Mutating an antibody Fv against ribosomal protein bL21

The binder covers a surface of beta strands and neighboring loops on large ribosomal subunit protein bL21 from a Planctomycetota bacterium. Valines, leucines, an isoleucine and a tyrosine form a hydrophobic patch there, with polar residues alongside.

The target sequence is: MYAVVVDGNKQFVVKAGDVVELDLRHLEPESKLELDRVLLLSNDGKVTIGQPVVAGAKVLATLLEITSEKTRIMKYRRRKNYIRRKGHRQYFSKVRIDEIVVPVA

The starting Fv is: VH: QVQLVETGGGLVQPGGSLRLSCEASEITLSENFMTWVRQAPGKGLEWVSLILFEGETALSDSLKGRFTVSRDNSKNTMNLEMNSLRAGDTAVYYCARISLGGNLRIDVWGQGTTVTVSS VL: AIQLTQSPSSLSASVGDRVTITCQATHDIESFLNWYQQKPGKAPKLLIYDASRLHTGVPSRFSGSGFGTTFTFTISSLQPEDIATYFCHQSLGMPSIFGPGTKVEIK

The predicted pose of the binder on its target:
């Protein structure tokens, strides 16, 4: 069983036991989360497609930790028209997918 | 190069049947979400079906009961079986890959195969 | 179900012109909108995904913007090889959901 979920501006293909990095949340480790924007659900070889979401479906997750990643950002100086690369640190909420809740038929 | 090649198009009478095939190279179909998309002459693109990792399928509501999509993992092919064909099914049929490396998008398309339903 | 419209349905422009195409969704689809190019007699090709991100190998004259229900696709300087039909495509919901297309021609 797996699902396609939306969180923020991102889509994730998830199943129970997966560890994924979501947009930063201001929650403590071991906090519980619900991802209720399920676009697609596969269960027992049967696919349910949302319109755009599958009503009553949700994904339960647990916050594990905050992680970070360094990225590059291109900047232009207005007067000399040159490109400057700048380091930027971005933070994420690392979660474990605990369960995919199937809607009642 | 990643490549999808559709075959099996042709001329068929209304009420007839046709089987399209999509052969993939440089990608494994069972590791991707795959889709059929069709385009009627002079018209836009219309989603037909979806096939997922374990061969789970979904079809457009208007095509349920007439079309069946399947995958043969040993041949790395995807198939579209079309029954009870109507004039409105006349189109170029594309097989395509839905990218899973980020937000969903169709990043690989076959060249298409033409189905003409005419008496 | 989510529906998409595009405007204009067709346009003619000169080489070097800036071309702008608008896509409108009936529902909030956030940034889950893609753009495809289809040259005559060819399969579609992905140009832009997630409203504004260029697909690998796509020339920088192509760009996209928008969020929610209104999206814009731009060719900053039209080239002869850009003669094609351009389709928007929403990837928030299924089944599909392509816009009706915008045909771009050279004057």
């Amino acid at each position: 069983m797996y699902a396609v979920v939306v969180d923020g501006n991102k889509q994730f293909v998830v199943k129970a036991g997966d560890v994924v990095e979501l947009d930063l949340r201001h929650l403590e480790p071991e906090s519980k989360l619900e991802l209720d924007r399920v676009l697609l659900l596969s269960n027992d070889g049967k696919v349910t497609i949302g319109q755009p979401v599958v009503a009553g479906a949700k994904v339960l997750a647990t916050l594990l930790e905050i992680t970070s990643e360094k990225t590059r950002i291109m900047k232009y100086r207005r007067r000399k028209n040159y490109i400057r690369r700048k380091g930027h640190r971005q933070y994420f909420s690392k979660v474990r997918i605990d369960e995919i809740v199937v809607p009642v038929a | 190069q990643v490549q999808l090649v559709e075959t099996g198009g042709g001329l068929v009478q209304p009420g007839g049947s046709l089987r399209l095939s999509c052969e993939a190279s440089e990608i494994t179909l069972s590791e991707n979400f795959m889709t059929w998309v069709r385009q009627a002459p002079g018209k836009g693109l219309e989603w037909v079906s979806l096939i997922l990792f374990e061969g789970e399928t979904a079809l457009s509501d208007s095509l349920k009961g007439r079309f069946t999509v399947s995958r043969d993992n040993s041949k790395n092919t995807m198939n579209l079986e079309m029954n009870s064909l109507r004039a409105g099914d006349t189109a170029v049929y594309y097989c395509a890959r839905i990218s899973l490396g980020g937000n969903l998008r169709i990043d690989v398309w076959g060249q298409g195969t033409t189905v003409t339903v005419s008496s | 179900a989510i529906q998409l419209t595009q405007s204009p349905s067709s346009l003619s422009a000169s080489v070097g012109d800036r071309v702008t195409i608008t896509c409108q969704a009936t529902h909030d689809i956030e940034s889950f909108l893609n753009w495809y190019q289809q040259k005559p007699g060819k399969a579609p090709k992905l140009l832009i995904y997630d409203a504004s991100r260029l697909h690998t190998g796509v020339p920088s004259r192509f760009s996209g913007s928008g969020f929610g229900t209104t999206f814009t696709f731009t060719i900053s300087s039209l080239q002869p090889e850009d003669i094609a039909t351009y389709f928007c495509h929403q990837s928030l919901g299924m089944p599909s959901i392509f816009g009706p297309g915008t045909k771009v021609e050279i004057k």

Numbering is sequential along each chain. Binder residues carry the prefix VH or VL, and unprefixed residues belong to the target. Every structure here is predicted, and every binding outcome is computed from those structures rather than measured. Each step mutates the incumbent, the best design so far, and is compared with it.

The first step puts tryptophan in place of VH Leu52, which lies against Tyr2, Leu40 and Val47, and histidine in place of VH Asn103, which hydrogen-bonds to the backbone of Asn9 and Gln11. All told, the variant is predicted to bind more weakly and is dropped. The histidine keeps only the Asn9 bond. The tryptophan meets Tyr2, Val4 and Val13 while VH Phe33 loses Tyr2 and Val4, suggesting that the larger ring displaces its neighbor.

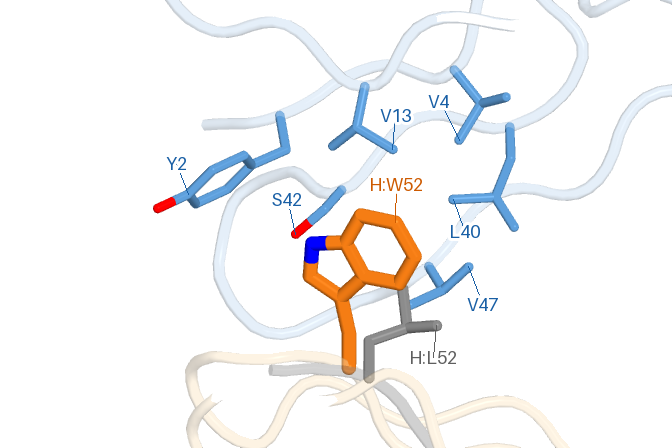
Tryptophan in place of VH Leu52 near Tyr2, Val4 and Val13, with the old side chain gray, the new one orange and target residues blue. In every panel, a dashed line is a polar contact in that particular model; the discussion ignores those that don't recur across predictions.

Next, in CDR-L3, come tyrosine in place of VL Gly93, which grazes Pro52, and leucine in place of VL Met94, which rests on Leu40. What the pair does to predicted binding is strengthen it, making this the incumbent. The leucine keeps Leu40, and the tyrosine covers Gln51 and Pro52, although VL Leu92 loses Pro52. A ring plausibly buries loop surface that glycine leaves open.

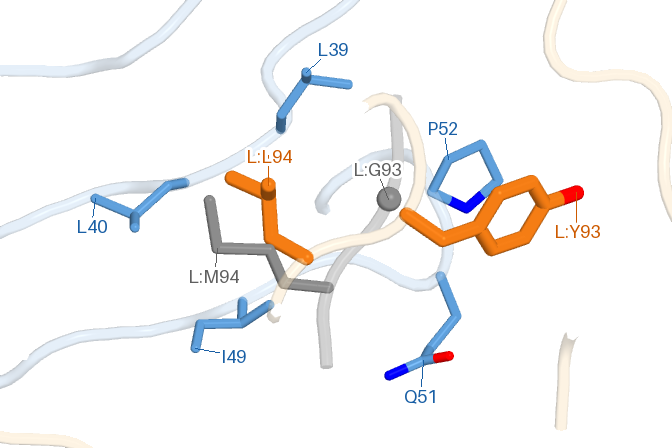
Tyrosine and leucine in place of VL Gly93 and VL Met94, near Leu40, Gln51 and Pro52.

Step three tries asparagine in place of VL Asp50, a CDR-L2 residue that just reaches Asn9. When it comes to this mutation, modelled binding gets better, and it is kept. The new amide hydrogen-bonds to the Asn9 backbone, VH Gly102 gains a backbone bond with Gln11, and VL Leu92 regains Pro52. Unlike aspartate, asparagine can donate a hydrogen bond, which may help in this setting.

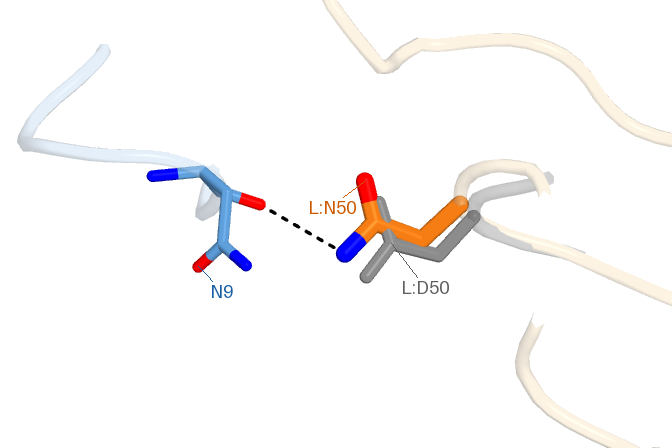
Asparagine in place of VL Asp50, beside Asn9.

Step four puts leucine in place of VL Tyr93, on Gln51 and Pro52, and serine in place of VL Leu94, on Leu40. Our model suggests that this greatly hinders recognition, so the incumbent stays. The leucine turns to Val4 and Leu40, the serine meets Ile49, and VL Asn50 loses its bond. The changed partners suggest that CDR-L3 has shifted.

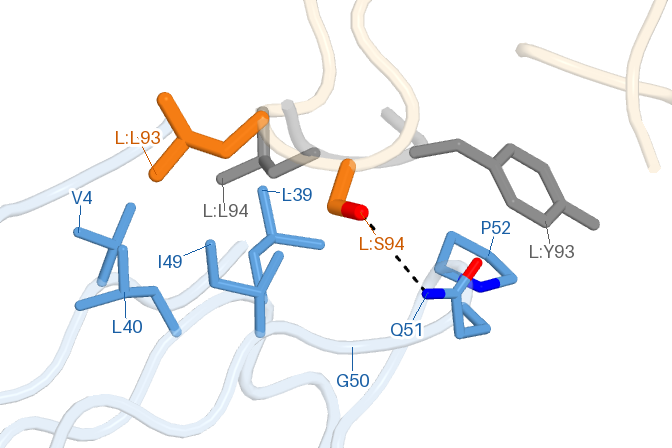
Leucine and serine in place of VL Tyr93 and VL Leu94, near Val4, Leu40, Ile49 and Pro52.

Then come valine in place of VL Ser31, which brushes Asn9, and isoleucine in place of VL Leu92, which sits on Leu39 and Pro52. For this variant, the computed interface binds about the same, and neither mutation is kept. The valine settles on Asn9, but the isoleucine holds only Leu39, and CDR-H3 loses contacts with Val13 and Gln11. Gains and losses may cancel.

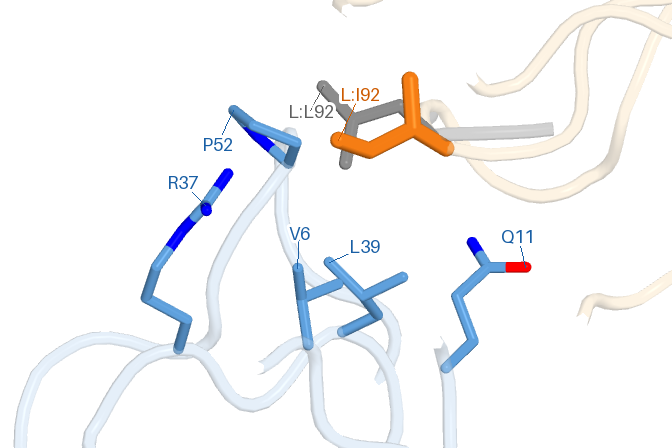
Isoleucine in place of VL Leu92, near Leu39 and Pro52.

Step six puts asparagine in place of VH Leu104, which lies against Gln11 and bonds to it through the backbone, and serine in place of VL Phe32, which spans Val6, Asn9, Lys10 and Gln11. The model expects binding to fall sharply, and the pair is discarded. The complex cannot be placed reliably, so new contacts are unknown. Stripping hydrophobic cover from around Gln11 is a plausible cause.

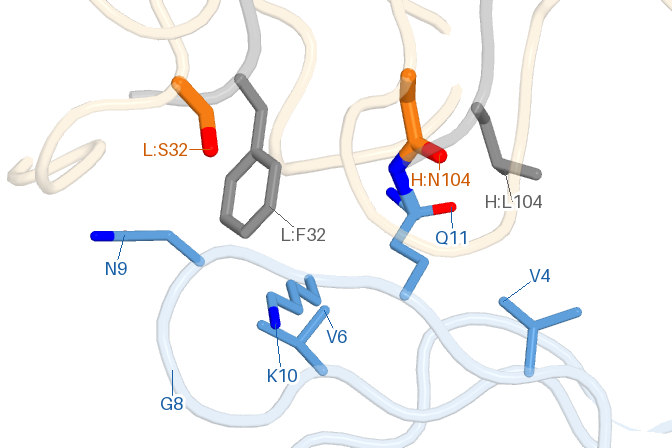
Asparagine and serine in place of VH Leu104 and VL Phe32, near Val6, Asn9 and Gln11.

Step seven brings tyrosine in place of VH Thr57, which has no consistent target partner, and glutamine in place of VL Pro95, which touches Ile49. All told, the variant is predicted to bind more strongly and becomes the incumbent. The glutamine keeps Ile49 and hydrogen-bonds to Gln51, while the tyrosine only skims Val47. VL Leu94 adds Val4 and Leu39, though VL Asn50 loses its bond. Removing proline may let CDR-L3 settle closer, but neither mutation is tested alone.

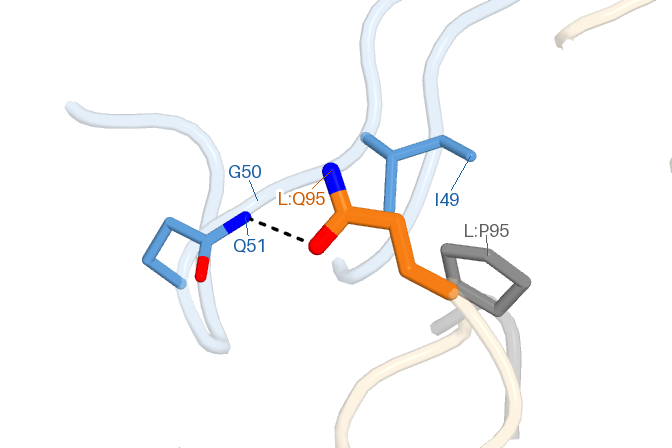
Glutamine in place of VL Pro95, near Ile49 and Gln51.

Next are tyrosine in place of VH Phe33, a CDR-H1 ring on Tyr2, Val4 and Val13, and valine in place of VH Tyr57, at the edge of Val47. Their predicted effect is to weaken binding severely, and both are dropped. No dependable arrangement emerges, though the added hydroxyl may be ill suited to this hydrophobic patch.

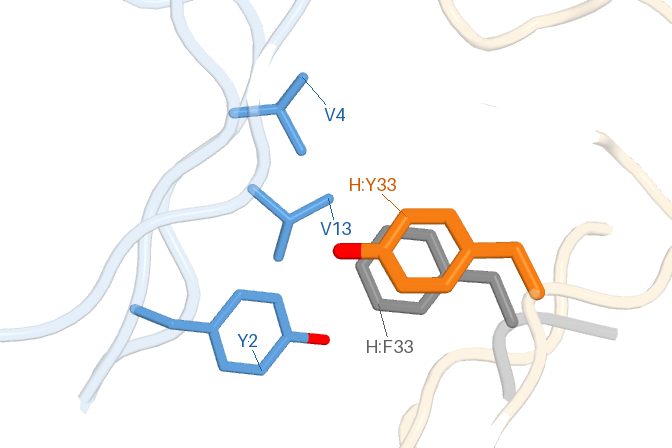
Tyrosine in place of VH Phe33, near Tyr2, Val4 and Val13.

Step nine puts aspartate in place of VH Asn103, bonded to the Asn9 backbone, and arginine in place of VL Phe32, over Val6 and Asn9 through Gln11. Here, modelled binding gets far worse, and the incumbent stands. The arginine hydrogen-bonds to Asn9, Lys10 and Gln11 but leaves Val6, the aspartate merely grazes Gln11, and VH Leu104 loses its backbone bond. The new bonds probably cannot repay the lost packing and the cost of burying charge.

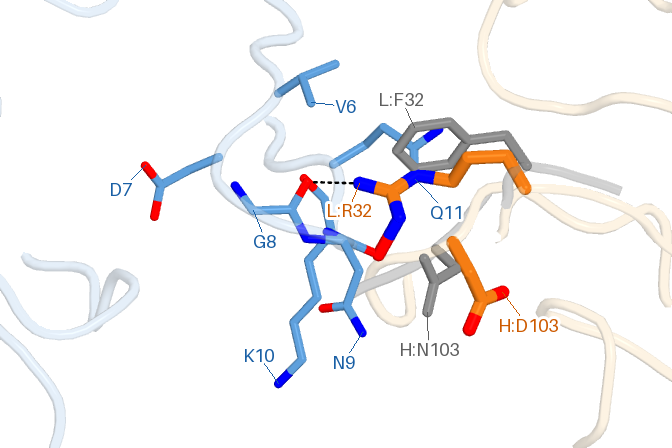
Aspartate and arginine in place of VH Asn103 and VL Phe32, near Val6, Asn9, Lys10 and Gln11.

Step ten pairs tyrosine in place of VH Phe33, on Tyr2, Val4 and Val13, with tryptophan in place of VH Tyr57, beside Val47. Our model suggests much poorer recognition, so neither is kept. Again the binder has no reliable placement. Similar outcomes with small and large replacements for VH Tyr57 point toward the shared VH Phe33 mutation, without isolating it.

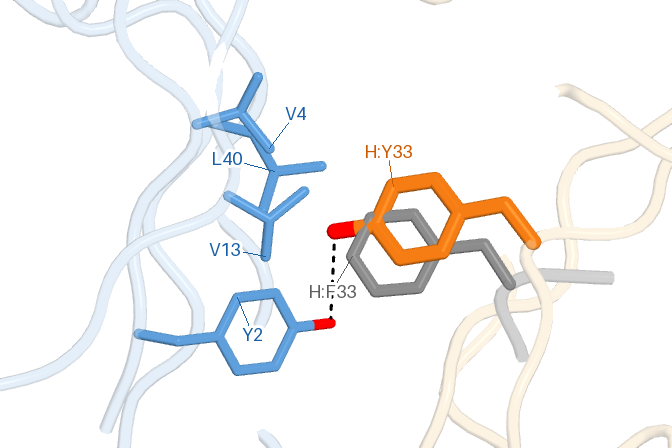
Tyrosine in place of VH Phe33, near Tyr2, Val4, Val13 and Leu40.

Step eleven tries methionine in place of VH Phe53, which contacts Tyr2 and Val13, and tryptophan in place of VL Leu92, on Leu39 and Pro52. For this variant, the computed interface binds worse, and the incumbent remains. The methionine keeps its packing and backbone bond with Tyr2 but loses Val13, while the tryptophan adds Val6. Either the lost contact or the added bulk could be responsible.

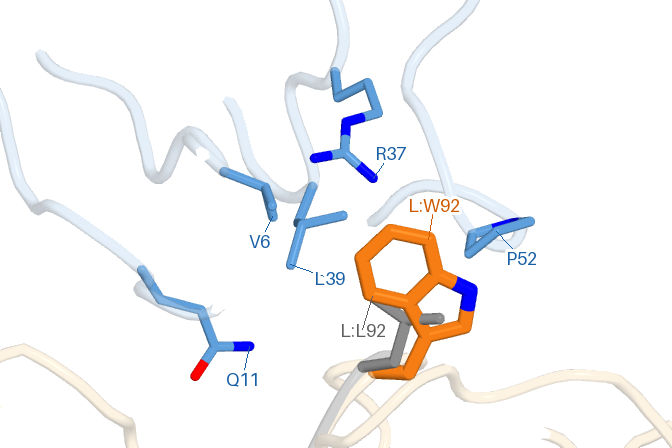
Tryptophan in place of VL Leu92, near Val6, Leu39 and Pro52.

Then come valine in place of VH Glu56, which hydrogen-bonds to Tyr2 and Ser42, and aspartate in place of VL Asn50, now only brushing Asn9. For this pair, the model expects binding to fall, and it is set aside. The aspartate stays marginal. The valine retains packing on Gly45 and Val47 but cannot make the hydrogen bonds, which is the likely cost.

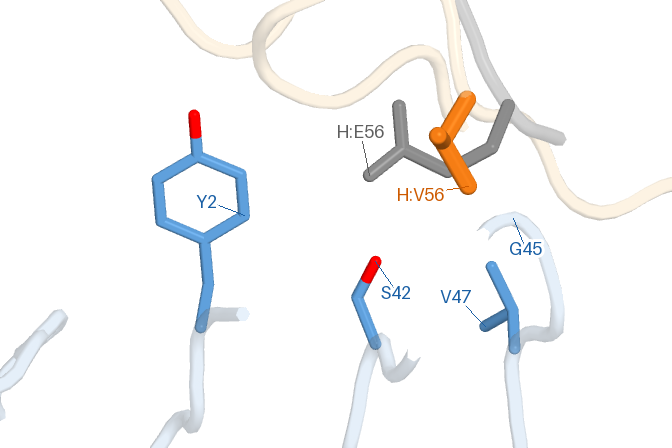
Valine in place of VH Glu56, near Tyr2, Ser42, Gly45 and Val47.

Step thirteen makes a single mutation, aspartate in place of VL Asn50, at the fringe of Asn9. All told, predicted binding is about the same, so asparagine stays. The aspartate also just reaches Asn9, and VH Leu104 loses its packing on Gln11. Asparagine's earlier advantage seems to have gone with its hydrogen bond, and the previous step's loss therefore probably comes from replacing VH Glu56.

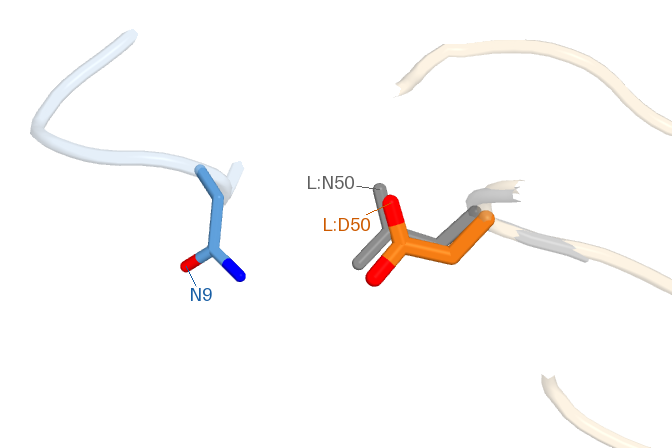
Aspartate in place of VL Asn50, beside Asn9.

Step fourteen puts lysine in place of VH Phe53, on Tyr2 and Val13, and asparagine in place of VL Leu92, on Leu39 and Pro52. What this does to modelled binding is weaken it greatly, and it is rejected. The lysine keeps only the backbone bond to Tyr2, the asparagine makes glancing contacts, and VL Gln95 loses its bond to Gln51. Polar side chains appear to cover these hydrophobic spots poorly.

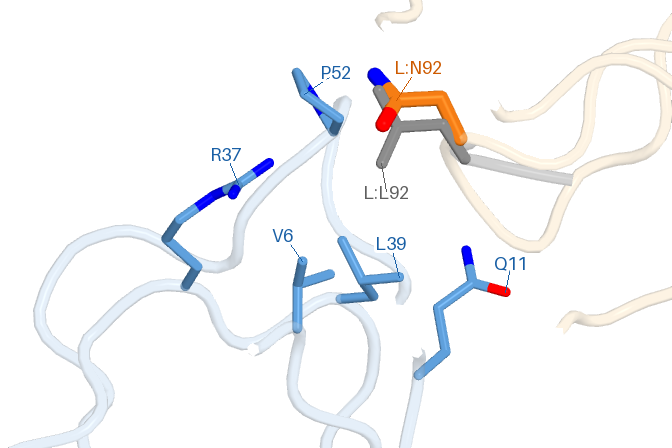
Asparagine in place of VL Leu92, near Gln11, Leu39 and Pro52.

Next come leucine in place of VL Phe32, across Val6 and Asn9 through Gln11, and valine in place of VL Leu92, against Leu39 and Pro52. With these mutations, predicted binding gets far worse, and the incumbent holds. The leucine retains just Asn9 and Gln11, and the valine scarcely reaches the target. Both are still hydrophobic, so size and shape seem to matter too.

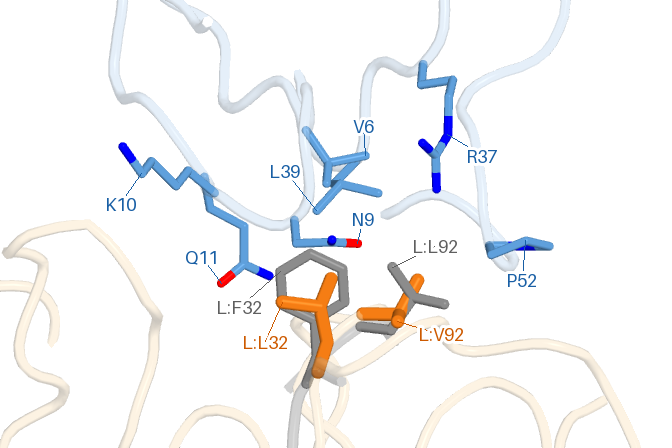
Leucine and valine in place of VL Phe32 and VL Leu92, near Val6, Gln11, Leu39 and Pro52.

Step sixteen starts from those same contacts, with tyrosine in place of VL Phe32 and asparagine in place of VL Leu92. Our model suggests that this strongly hinders recognition, and both are dropped. The tyrosine trades Lys10 for a hydrogen bond to the Gly8 backbone, while the asparagine only skims Gln11, Arg37 and Leu39. Losing the leucine's packing may explain it, though the tyrosine could contribute.

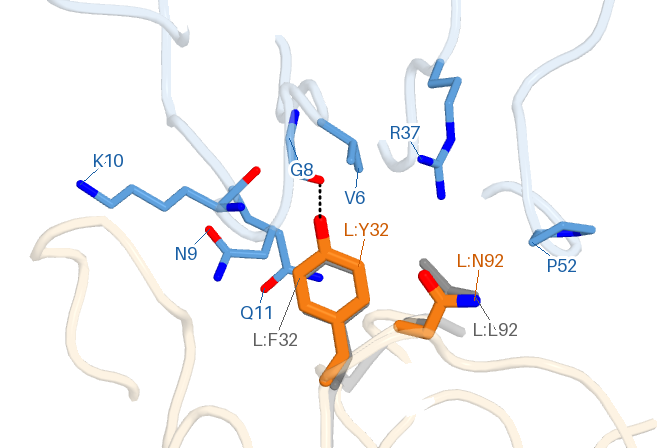
Tyrosine and asparagine in place of VL Phe32 and VL Leu92, near Val6, Gly8, Gln11 and Pro52.

Step seventeen puts asparagine in place of VL Ser91, whose backbone bonds to Gln11, and lysine in place of VL Tyr93, on Gln51 and Pro52. For this variant, the computed interface binds much the same, and the incumbent stays. The backbone bond survives, and the lysine keeps the ring's partners while hydrogen-bonding to Gln51. Its long side chain may stand in for the ring.

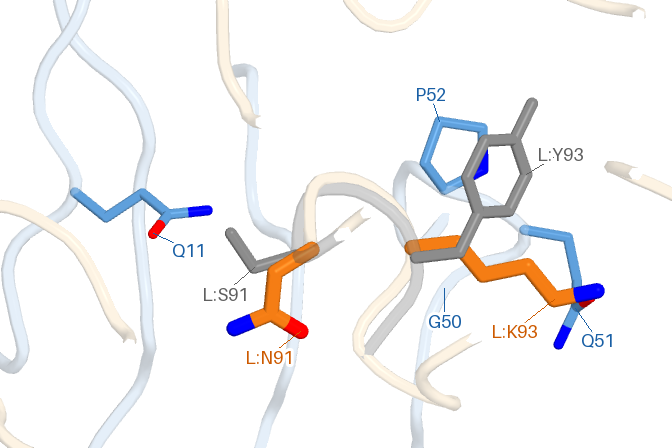
Asparagine and lysine in place of VL Ser91 and VL Tyr93, near Gln11, Gln51 and Pro52.

The best design is the incumbent from step seven, carrying VH Tyr57, VL Asn50, VL Tyr93, VL Leu94 and VL Gln95. It is predicted to bind far better than the start, with a confidently modelled interface.

Its sequence is: VH: QVQLVETGGGLVQPGGSLRLSCEASEITLSENFMTWVRQAPGKGLEWVSLILFEGEYALSDSLKGRFTVSRDNSKNTMNLEMNSLRAGDTAVYYCARISLGGNLRIDVWGQGTTVTVSS VL: AIQLTQSPSSLSASVGDRVTITCQATHDIESFLNWYQQKPGKAPKLLIYNASRLHTGVPSRFSGSGFGTTFTFTISSLQPEDIATYFCHQSLYLQSIFGPGTKVEIK

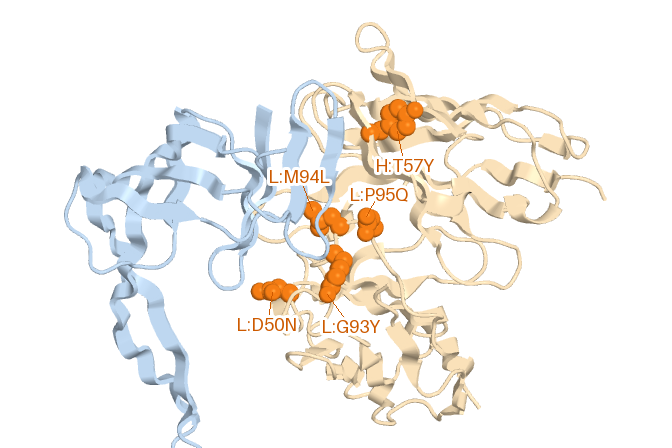
The final complex, with the target pale blue, the binder pale orange and side chains that differ from the start as orange spheres.

For this target, the predictions favor well-fitted hydrophobic side chains: VH Phe33, VH Leu52 and VH Phe53 around Tyr2, VL Phe32 and VH Leu104 around Gln11, and VL Leu92 on Leu39 and Pro52. They also favor hydrogen bonds from VH Glu56 to Tyr2 and Ser42, and from CDR-H3 to Asn9 and Gln11. CDR-L3 appears to offer the most room for gain, with tyrosine or perhaps lysine at VL position 93 over Gln51 and Pro52, VL Leu94 on the hydrophobic strands, and VL Gln95 bonding to Gln51.

Because most mutations come in pairs, single-position lessons remain inferences. With that caution, the predictions argue against a hydroxyl on VH Phe33, extra bulk at VH Leu52, and smaller, polar or charged replacements for the main packing residues, even when they add hydrogen bonds.